Researcher: The target is a bacterial YjbH domain-containing protein: MRILAMGLAVLLTTSAFADRLISIPIGRKLRYKEFRLEGSFEPYQHGLFESYFATGISTAFDLEVRSQRFEGDPGYTTFDLSYNFLSPIADLAPGISTGLLDVTNATDDGRLLYLAITLRKTYSTLDGDVPGDLHLGVTSGHRLQPFIGVSVPFSKNFRIIGEHNGFRLSGGVELGLGQGIATRFFFRGQQGFMSLRWTHSF
The starting nanobody, numbered sequentially along its chain, is: EVQLQESGGGLVQAGGSLRLSCAASGSISSFILMGWYRQAPGKQREVVAVIFFGGIAKYVDSVKGRFTISRDNAKNTVYLQMNSLKPEDTAVYYCNVEKFLAGGEEEWGKGTLVTVSS

Structure prediction before any mutation:
């Protein structure tokens, strides 16, 4: 029991803050055979619901499937493929990833190539040392769009997240609930969302 | 397949020195990042020192000034010189490498035990 709990706790800590901030890609990947399920809901006026499934399909590649639905509008489904050059090591080494967003050109914006760098820093909190991140990168399409994001921990189970994807500011909070489960409350522009995510390794 | 073999561990008194070696079965000149990690009984594995392919080395605060990481590409070996050892340095030490084009793929050694007695 306790050995399994310790192993799970290690996986939960690493996975709870993995691979995508709010909407920007990051310079970190899921582990091989690790997956994330996530549902986001905009509870007011637009009825937007988003579903995500992401998994490490190899030691170097992640795949993410996104499905978005709007009230009164047909939704869409996209596939993202990510390649990780280097995993971040807190205080010592950056993470670097590249990839293709919307591989099948399912959205009006279409397929985008990206490059992302993650700089990880250890923060001292009352709960002990907890990693936080700075993300920087660019996407490529009709024009080059820089992006930036941050994840700042205040405890093992509470952090503030924020990002700008080149045209829209987003931000919010993330609460860890244990066992690889986290909830988020965030804004994208003027729209508010709540989400639940679960990260697990097989 | 790259295989890593750590050596140089053992029992040493506080204030003593040890030099760890990590020999690779193939060329290490293509690795972006190589490093030493350690795991004390009942604790998580933690980074100790890293060295980039350009020779820049970085250390965690607890070992700065006492430990030196280096690499010898001709011998395909990474070293960790540990001076002024303390009992809290007691752990199994692991060598790790990463490849740039392998998307952060990691290769770990089997580990070598370092015990520092009072």
């Amino acid at each position: 029991m306790r050995i399994l709990a310790m192993g799970l706790a290690v996986l939960l800590t690493t996975s709870a803050f993995a691979d995508r901030l709010i909407s920007i890609p990051i310079g970190r990947k899921l582990r091989y055979k690790e997956f994330r399920l996530e549902g986001s809901f905009e509870p007011y006026q637009h009825g937007l619901f988003e579903s995500y499934f992401a998994t490490g399909i190899s030691t170097a590649f992640d795949l993410e499937v996104r499905s978005q639905r709007f009230e009164g509008d047909p939704g869409y489904t996209t596939f993202d493929l990510s390649y990780n050059f280097l995993s971040p090591i807190a205080d010592l080494a950056p993470g670097i990833s590249t990839g293709l967003l919307d591989v099948t050109n399912a959205t009006d914006d279409g397929r985008l190539l990206y490059l992302a760098i993650t700089l990880r820093k250890t923060y001292s909190t009352l709960d002990g040392d907890v990693p936080g991140d700075l993300h920087l990168g660019v996407t490529s399409g009709h024009r080059l769009q820089p992006f930036i994001g941050v994840s700042v921990p205040f405890s093992k189970n509470f952090r503030i997240i924020g990002e700008h994807n080149g045209f829209r500011l987003s931000g919010g909070v993330e609460l860890g609930l244990g066992q690889g489960i986290a909830t988020r409350f965030f804004f994208r522009g003027q729209q508010g969302f709540m989400s639940l995510r679960w990260t697990h390794s097989f | 397949e790259v295989q890593l073999q750590e050596s140089g561990g053992g029992l040493v008194q506080a204030g003593g020195s040890l030099r760890l070696s990590c020999a690779a079965s193939g060329s290490i000149s293509s690795f972006i990042l190589m490093g030493w990690y350690r795991q004390a009984p009942g604790k998580q594995r933690e980074v100790v020192a890293v060295i980039f392919f350009g020779g820049i080395a970085k250390y965690v605060d607890s070992v700065k000034g006492r430990f030196t990481i280096s690499r010898d590409n001709a011998k395909n070996t990474v070293y960790l010189q540990m001076n002024s050892l303390k009992p809290e340095d007691t752990a199994v030490y692991y060598c790790n490498v990463e490849k740039f084009l392998a998307g952060g793929e990691e290769e770990w050694g089997k580990g070598t035990l370092v015990t520092v007695s009072s």

Modeller: Every structure and binding outcome here is predicted, not measured.

Researcher: I'm deciding whether to order the nanobody variant Leu33Met/Gly103Thr/Gly104Gln. Does it bind better or worse than the starting design?

Modeller: Worse, by prediction, so the start remains the incumbent. There, CDR1's Leu33 rests on target Leu86, while in CDR3 Gly103's backbone hydrogen-bonds to target Tyr83 and Gly104's to the backbone of target Asn84 and Phe85. The variant cannot be placed reliably, perhaps because this loop needs glycine's flexibility.

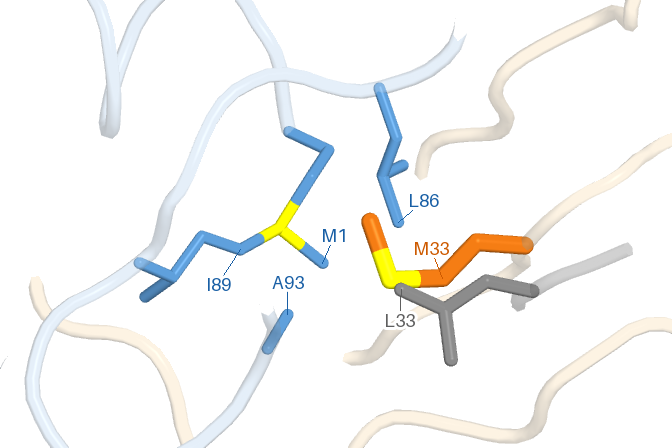
Leu33Met is shown near target Leu86, Ile89 and Ala93, with the old side chain gray, the new orange and the target blue. The close-ups each come from a single predicted structure, whose polar contacts are dashed; only those that persist from model to model count as bonds in the text.

Researcher: Is Lys58Leu/Phe100Met/Gly104Leu a worse binder than the incumbent?

Modeller: Yes, it is predicted to be. It alters CDR2's contact with target Leu92, removes the ring lying against target Phe85 and adds bulk where the backbones pair. No dependable pose emerges to show which matters.

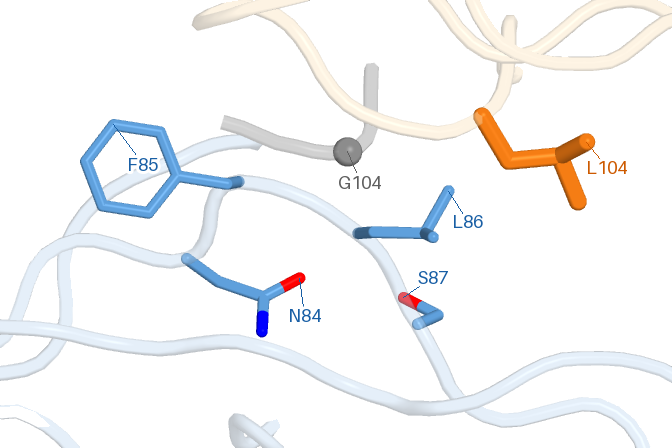
Gly104Leu is overlaid on the earlier pose beside target Asn84 through Ser87.

Researcher: Does Lys58Phe/Leu101Met/Gly103Thr improve complementarity?

Modeller: No, modelled binding worsens, and the variant's placement is uncertain. The incumbent's Leu101 and Gly103 both bond to target Tyr83 through their backbones, an arrangement that branched threonine may strain.

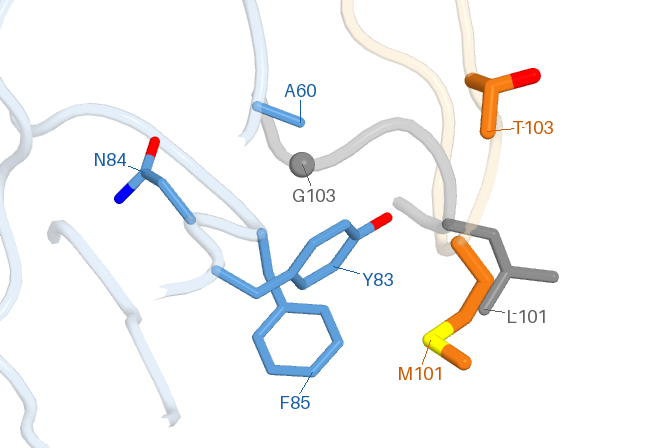
Gly103Thr/Leu101Met is overlaid on the earlier pose near target Ala60, Tyr83, Asn84 and Phe85.

Researcher: Is Leu101Ile/Glu105Leu affinity-enhancing, affinity-reducing or neutral?

Modeller: Affinity-reducing, in the prediction. Isoleucine branches beside the backbone that bonds to target Tyr83, and leucine replaces an acid resting on target Thr59. Without a trustworthy pose, either could be responsible.

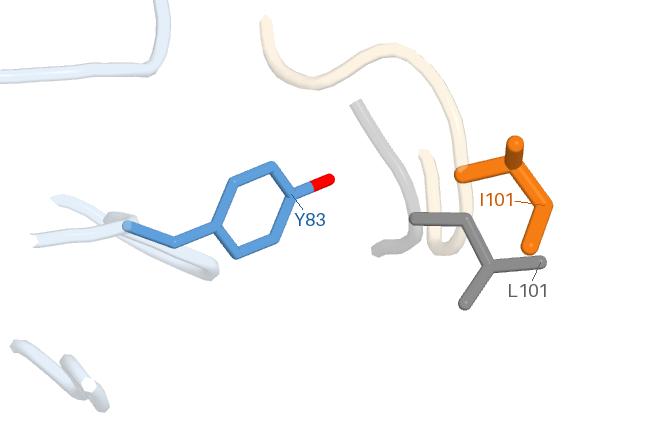
Leu101Ile is overlaid on the earlier pose beside target Tyr83.

Researcher: True or false: Glu98Gln and the incumbent bind about equally.

Modeller: False; the variant is predicted to bind better and becomes the incumbent. Glu98 in CDR3 lies against target Leu86, whereas Gln98 contacts target Ser87 and hydrogen-bonds to its backbone. A neutral amide can donate a hydrogen bond and probably suits these hydrophobic surroundings better than a charge.

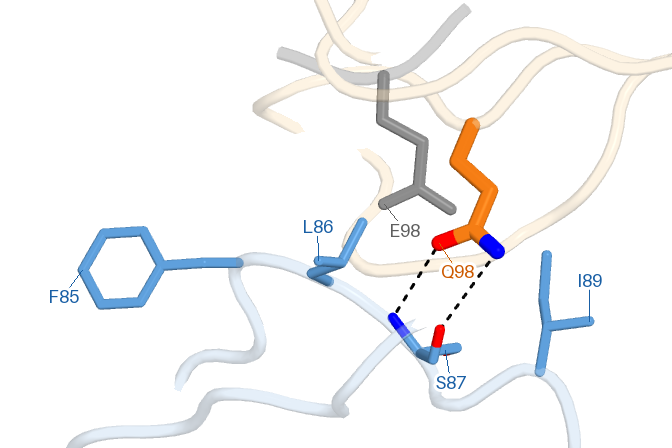
Glu98Gln is shown with target Phe85, Leu86, Ser87 and Ile89.

Researcher: Does binding rise after Ile32Val/Phe52Tyr/Gln98Leu?

Modeller: No, predicted binding falls sharply, with no credible pose. Leucine's side chain cannot make Gln98's hydrogen bond. The variant also shortens the side chain on target Leu86 and adds a hydroxyl to the ring meeting target Ala93 and Pro94.

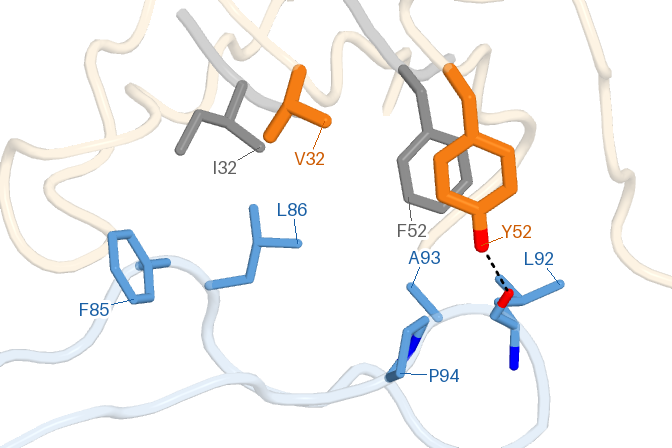
Phe52Tyr/Ile32Val is shown with target Phe85, Leu86, Ala93 and Pro94.

Researcher: If I order Tyr59Val/Phe100Leu/Ala102Gln, should I expect better or worse binding?

Modeller: Neither; it is predicted to be about the same, so the incumbent stays. Leu100 gains a backbone hydrogen bond to target Tyr83. However, binder position 59 still only grazes target Leu92, and Gln102, like alanine, merely brushes target Thr59 and Ala60, now with Tyr83 too.

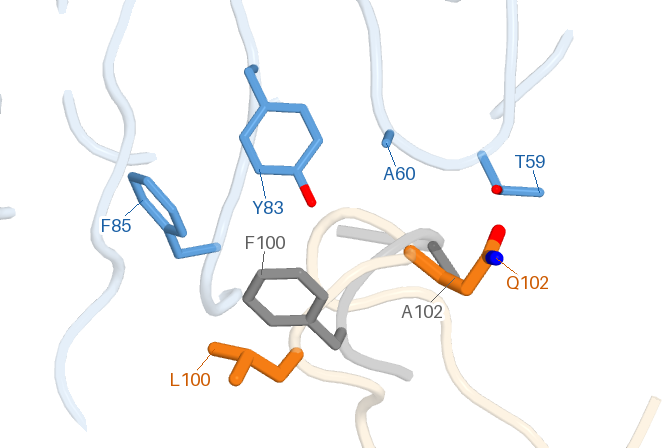
Ala102Gln/Phe100Leu is shown with target Thr59, Ala60, Tyr83 and Phe85.

Researcher: Is the binder worse after Phe100Leu/Ala102Gly?

Modeller: No, it is predicted to bind better, and both substitutions carry forward. Leu100, like phenylalanine, only skims target Tyr83 and Phe85, but Gly102 turns a faint contact into a backbone hydrogen bond to target Thr59. Glycine may let the loop turn closer, though its effect isn't isolated.

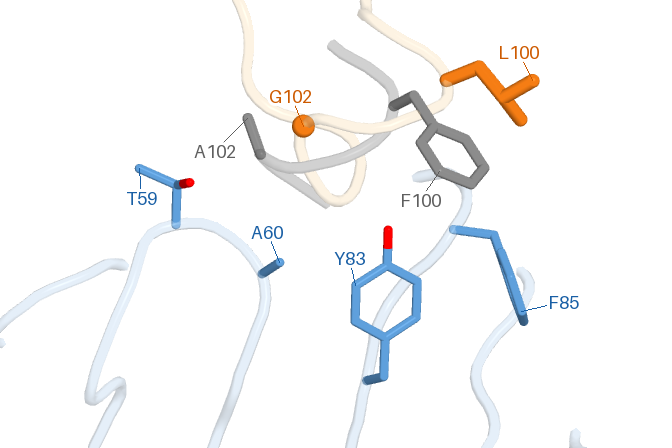
Ala102Gly/Phe100Leu is shown with target Thr59, Ala60, Tyr83 and Phe85.

Researcher: Does Phe53Asn/Lys58Arg/Leu101Phe improve the fit at the interface?

Modeller: Yes, computed binding improves, making this the incumbent. Arg58 keeps lysine's packing against target Leu92 and adds a hydrogen bond to its backbone, a plausible benefit of the guanidinium group. Position 53 makes no lasting contact either way, and position 101 stays at the fringe of target Tyr83.

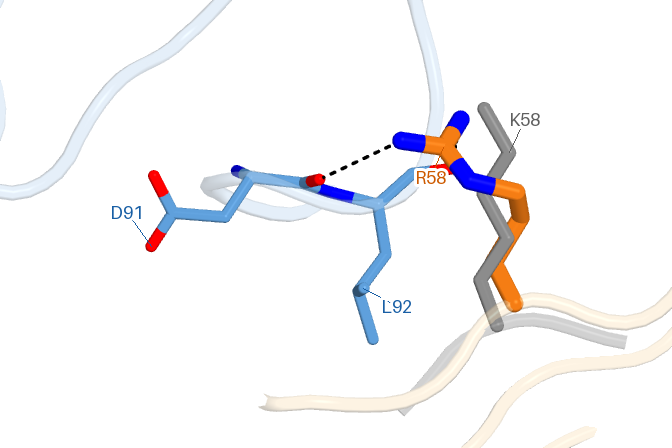
Lys58Arg is shown with target Asp91 and Leu92.

Researcher: Classify the effect of Ile32Val/Met34Ala/Lys99Leu on affinity.

Modeller: It is predicted to be affinity-enhancing, and all three are kept. Val32 reaches target Phe85 as well as Leu86, while positions 34 and 99 have no consistent target contact before or after.

CDR3 seems to resettle. Leu100 lies against target Phe85, and the backbones of Leu100 and Phe101 bond to target Tyr83 and Thr59, respectively. Gly103 and Gly104 lose bonds to target Asn84 and Ser87, and Glu105 leaves target Thr59. The benefit may therefore be partly indirect.

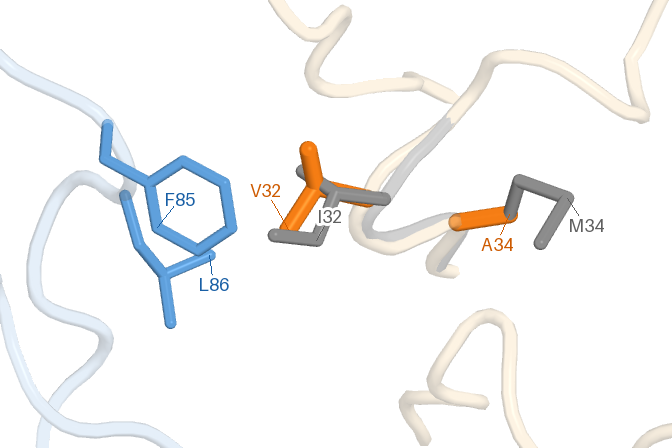
Ile32Val/Met34Ala is shown near target Phe85 and Leu86, with the old binder overlaid on the new pose.

Researcher: Phe52Leu/Arg58Ile/Glu105Tyr binds about as well as the incumbent: true or false?

Modeller: False; predicted binding is far worse, with no settled pose. Isoleucine cannot reproduce Arg58's hydrogen bonds to the backbone of target Asp91 and Leu92, and the ring on target Ala93 is gone. Glu105 has only glancing contact with target Lys29 and Ser87 to lose.

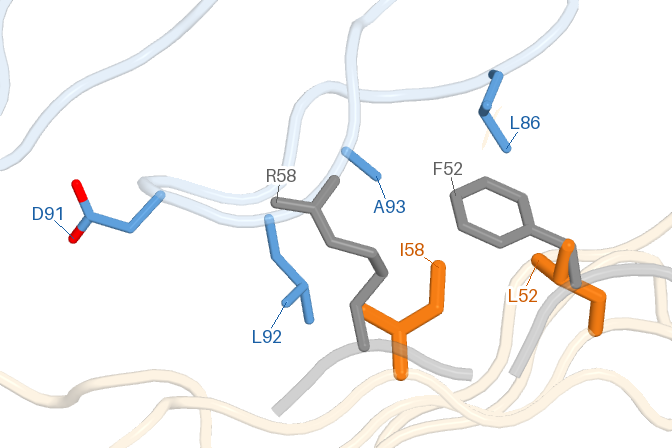
Arg58Ile/Phe52Leu is shown with target Leu86, Asp91, Leu92 and Ala93.

Researcher: Determine whether binding rises after Phe101Ser/Gly102His/Glu106Tyr.

Modeller: No, it falls steeply in the prediction, and the pose shifts. CDR3's Glu106 forms a salt bridge with target Lys29, lies against Arg31 and bonds to Tyr32's backbone; tyrosine keeps none of this. Binder positions 101 and 103 also lose their bonds to target Thr59, and Val32 leaves target Phe85. His102 bonds to target Thr59 and Ala60, and Glu105 pairs with target Arg31, but these gains apparently cannot compensate.

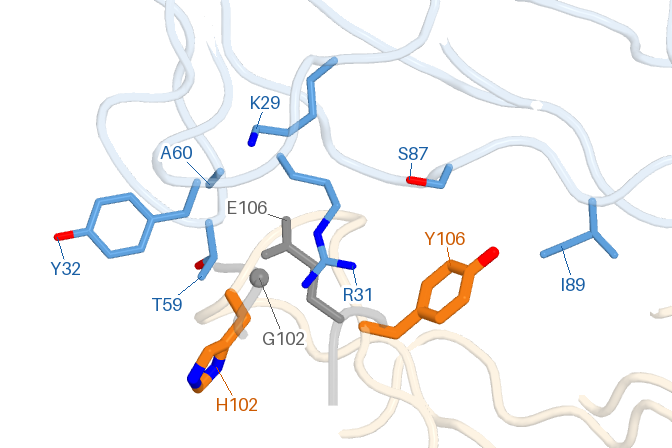
Glu106Tyr/Gly102His is shown with target Lys29, Arg31, Tyr32, Thr59 and Ala60.

Researcher: I'm considering ordering Arg58Gln/Leu100Asn. Better or worse?

Modeller: Far worse, by prediction, and its placement is unresolved. Glutamine may be too short for arginine's bonds to target Asp91 and Leu92, while polar asparagine probably makes a poor partner for target Phe85.

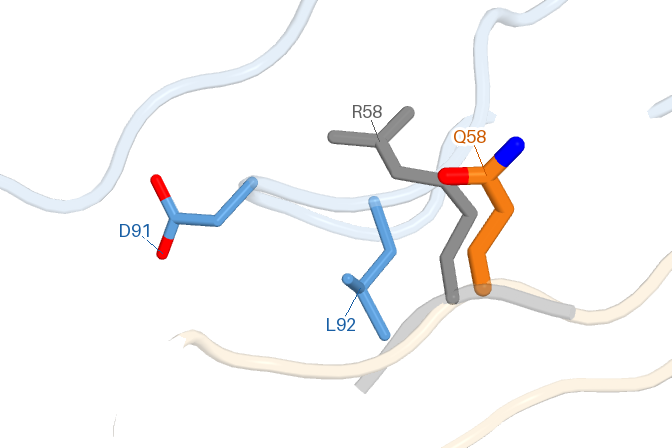
Arg58Gln is shown with target Asp91 and Leu92.

Researcher: Does Phe101Leu/Gly102Pro/Gly103Asn make a worse binder?

Modeller: Yes, modelled binding is much worse. Position 101 loses its bond to target Thr59, and Leu101 and Pro102 only brush target Tyr83. Asn103 keeps its own Thr59 bond and adds one to target Ala60, and Glu105 regains Thr59, yet Val32 and Glu106 lose their packing against target Phe85 and Arg31. A stiffer loop may disturb contacts farther away.

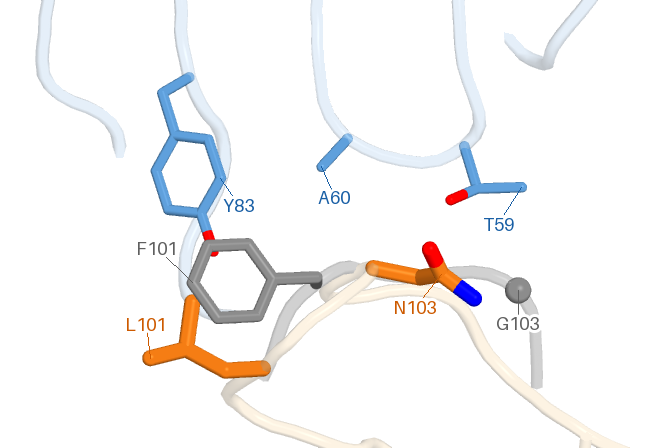
Phe101Leu/Gly103Asn is shown with target Thr59, Ala60 and Tyr83.

Researcher: Is complementarity better with Phe101Tyr/Gly103Arg?

Modeller: No, predicted binding worsens greatly. Both original residues bond to target Thr59 through their backbones. Arginine might crowd that turn or be repelled by target Lys29, but there is no reliable pose to confirm either.

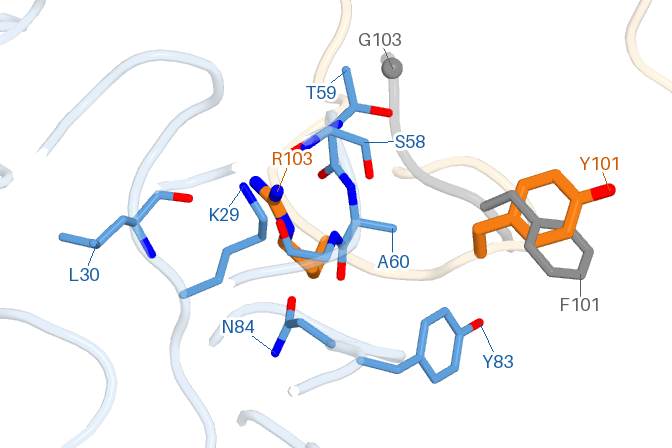
Gly103Arg/Phe101Tyr is overlaid on the earlier pose near target Lys29, Thr59, Ala60 and Tyr83.

Researcher: How would you classify Val32Ile/Phe52Leu/Leu100Phe?

Modeller: Strongly affinity-reducing, as modelled. Ile32 keeps target Phe85 but loses Leu86, Leu52 falls away from target Ala93, and Phe100 retains the backbone bond to target Tyr83 without the Phe85 packing. All three remain hydrophobic, which suggests that shape matters too.

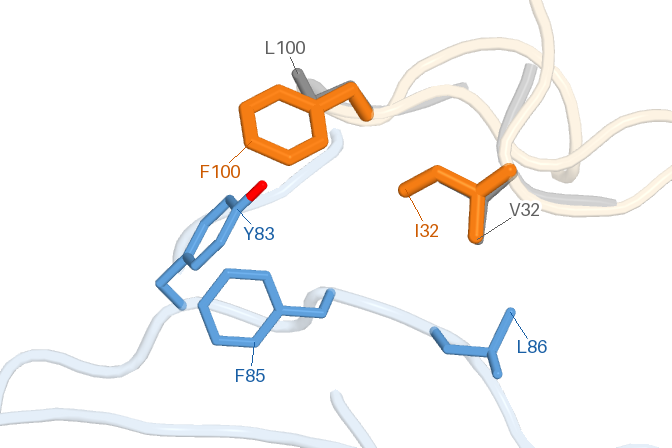
Val32Ile/Leu100Phe is shown with target Tyr83, Phe85 and Leu86.

Researcher: Claim: Arg58Ser/Gln98Arg/Leu100Pro and the incumbent bind about equally.

Modeller: False; it is expected to bind far worse and finds no convincing pose. Serine probably cannot reach target Asp91 and Leu92, arginine brings bulk and charge beside target Ser87, and proline may disrupt the backbone bond to target Tyr83.

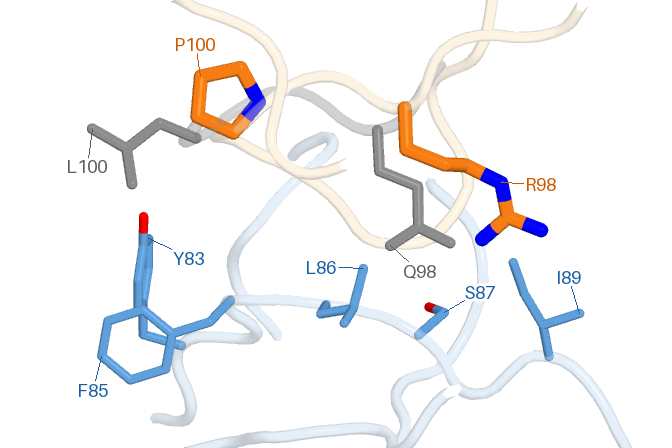
Gln98Arg/Leu100Pro is shown with target Tyr83, Phe85, Leu86, Ser87 and Ile89.

Researcher: Which design is best overall?

Modeller: The one carrying Ile32Val/Met34Ala/Phe53Asn/Lys58Arg/Glu98Gln/Lys99Leu/Phe100Leu/Leu101Phe/Ala102Gly. It is predicted to bind far better than the start, with moderate confidence in its interface: EVQLQESGGGLVQAGGSLRLSCAASGSISSFVLAGWYRQAPGKQREVVAVIFNGGIARYVDSVKGRFTISRDNAKNTVYLQMNSLKPEDTAVYYCNVQLLFGGGEEEWGKGTLVTVSS

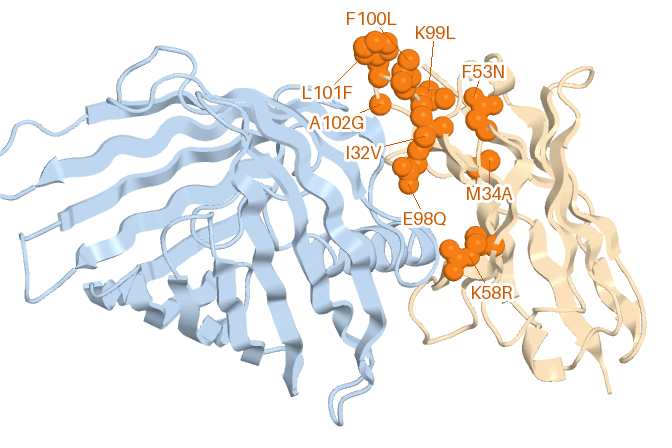
The final complex shows the target pale blue, the binder pale orange and the substituted side chains as orange spheres.

Researcher: What does this target want from a binder?

Modeller: The predictions favor well-fitted hydrophobic side chains over the target's Phe85–Leu86 strand and the following loop's Ile89, Leu92 and Ala93. The binder supplies Val32, Leu33, Val50, Phe52 and Leu100, plus framework Val47 and Val60.

Around these, they favor polar anchors: a neutral amide at 98 for target Ser87's backbone, arginine at 58 for the backbone of target Asp91 and Leu92, and an acid at 106 for target Lys29. They also favor a glycine-rich CDR3 whose backbone can reach target Tyr83 and Thr59.

They argue against removing those anchors, replacing Phe52, putting asparagine or proline at 100, or enlarging the glycines at 102 to 104. Only Glu98Gln is tested alone, so the other preferences are inferred from contacts and combined substitutions.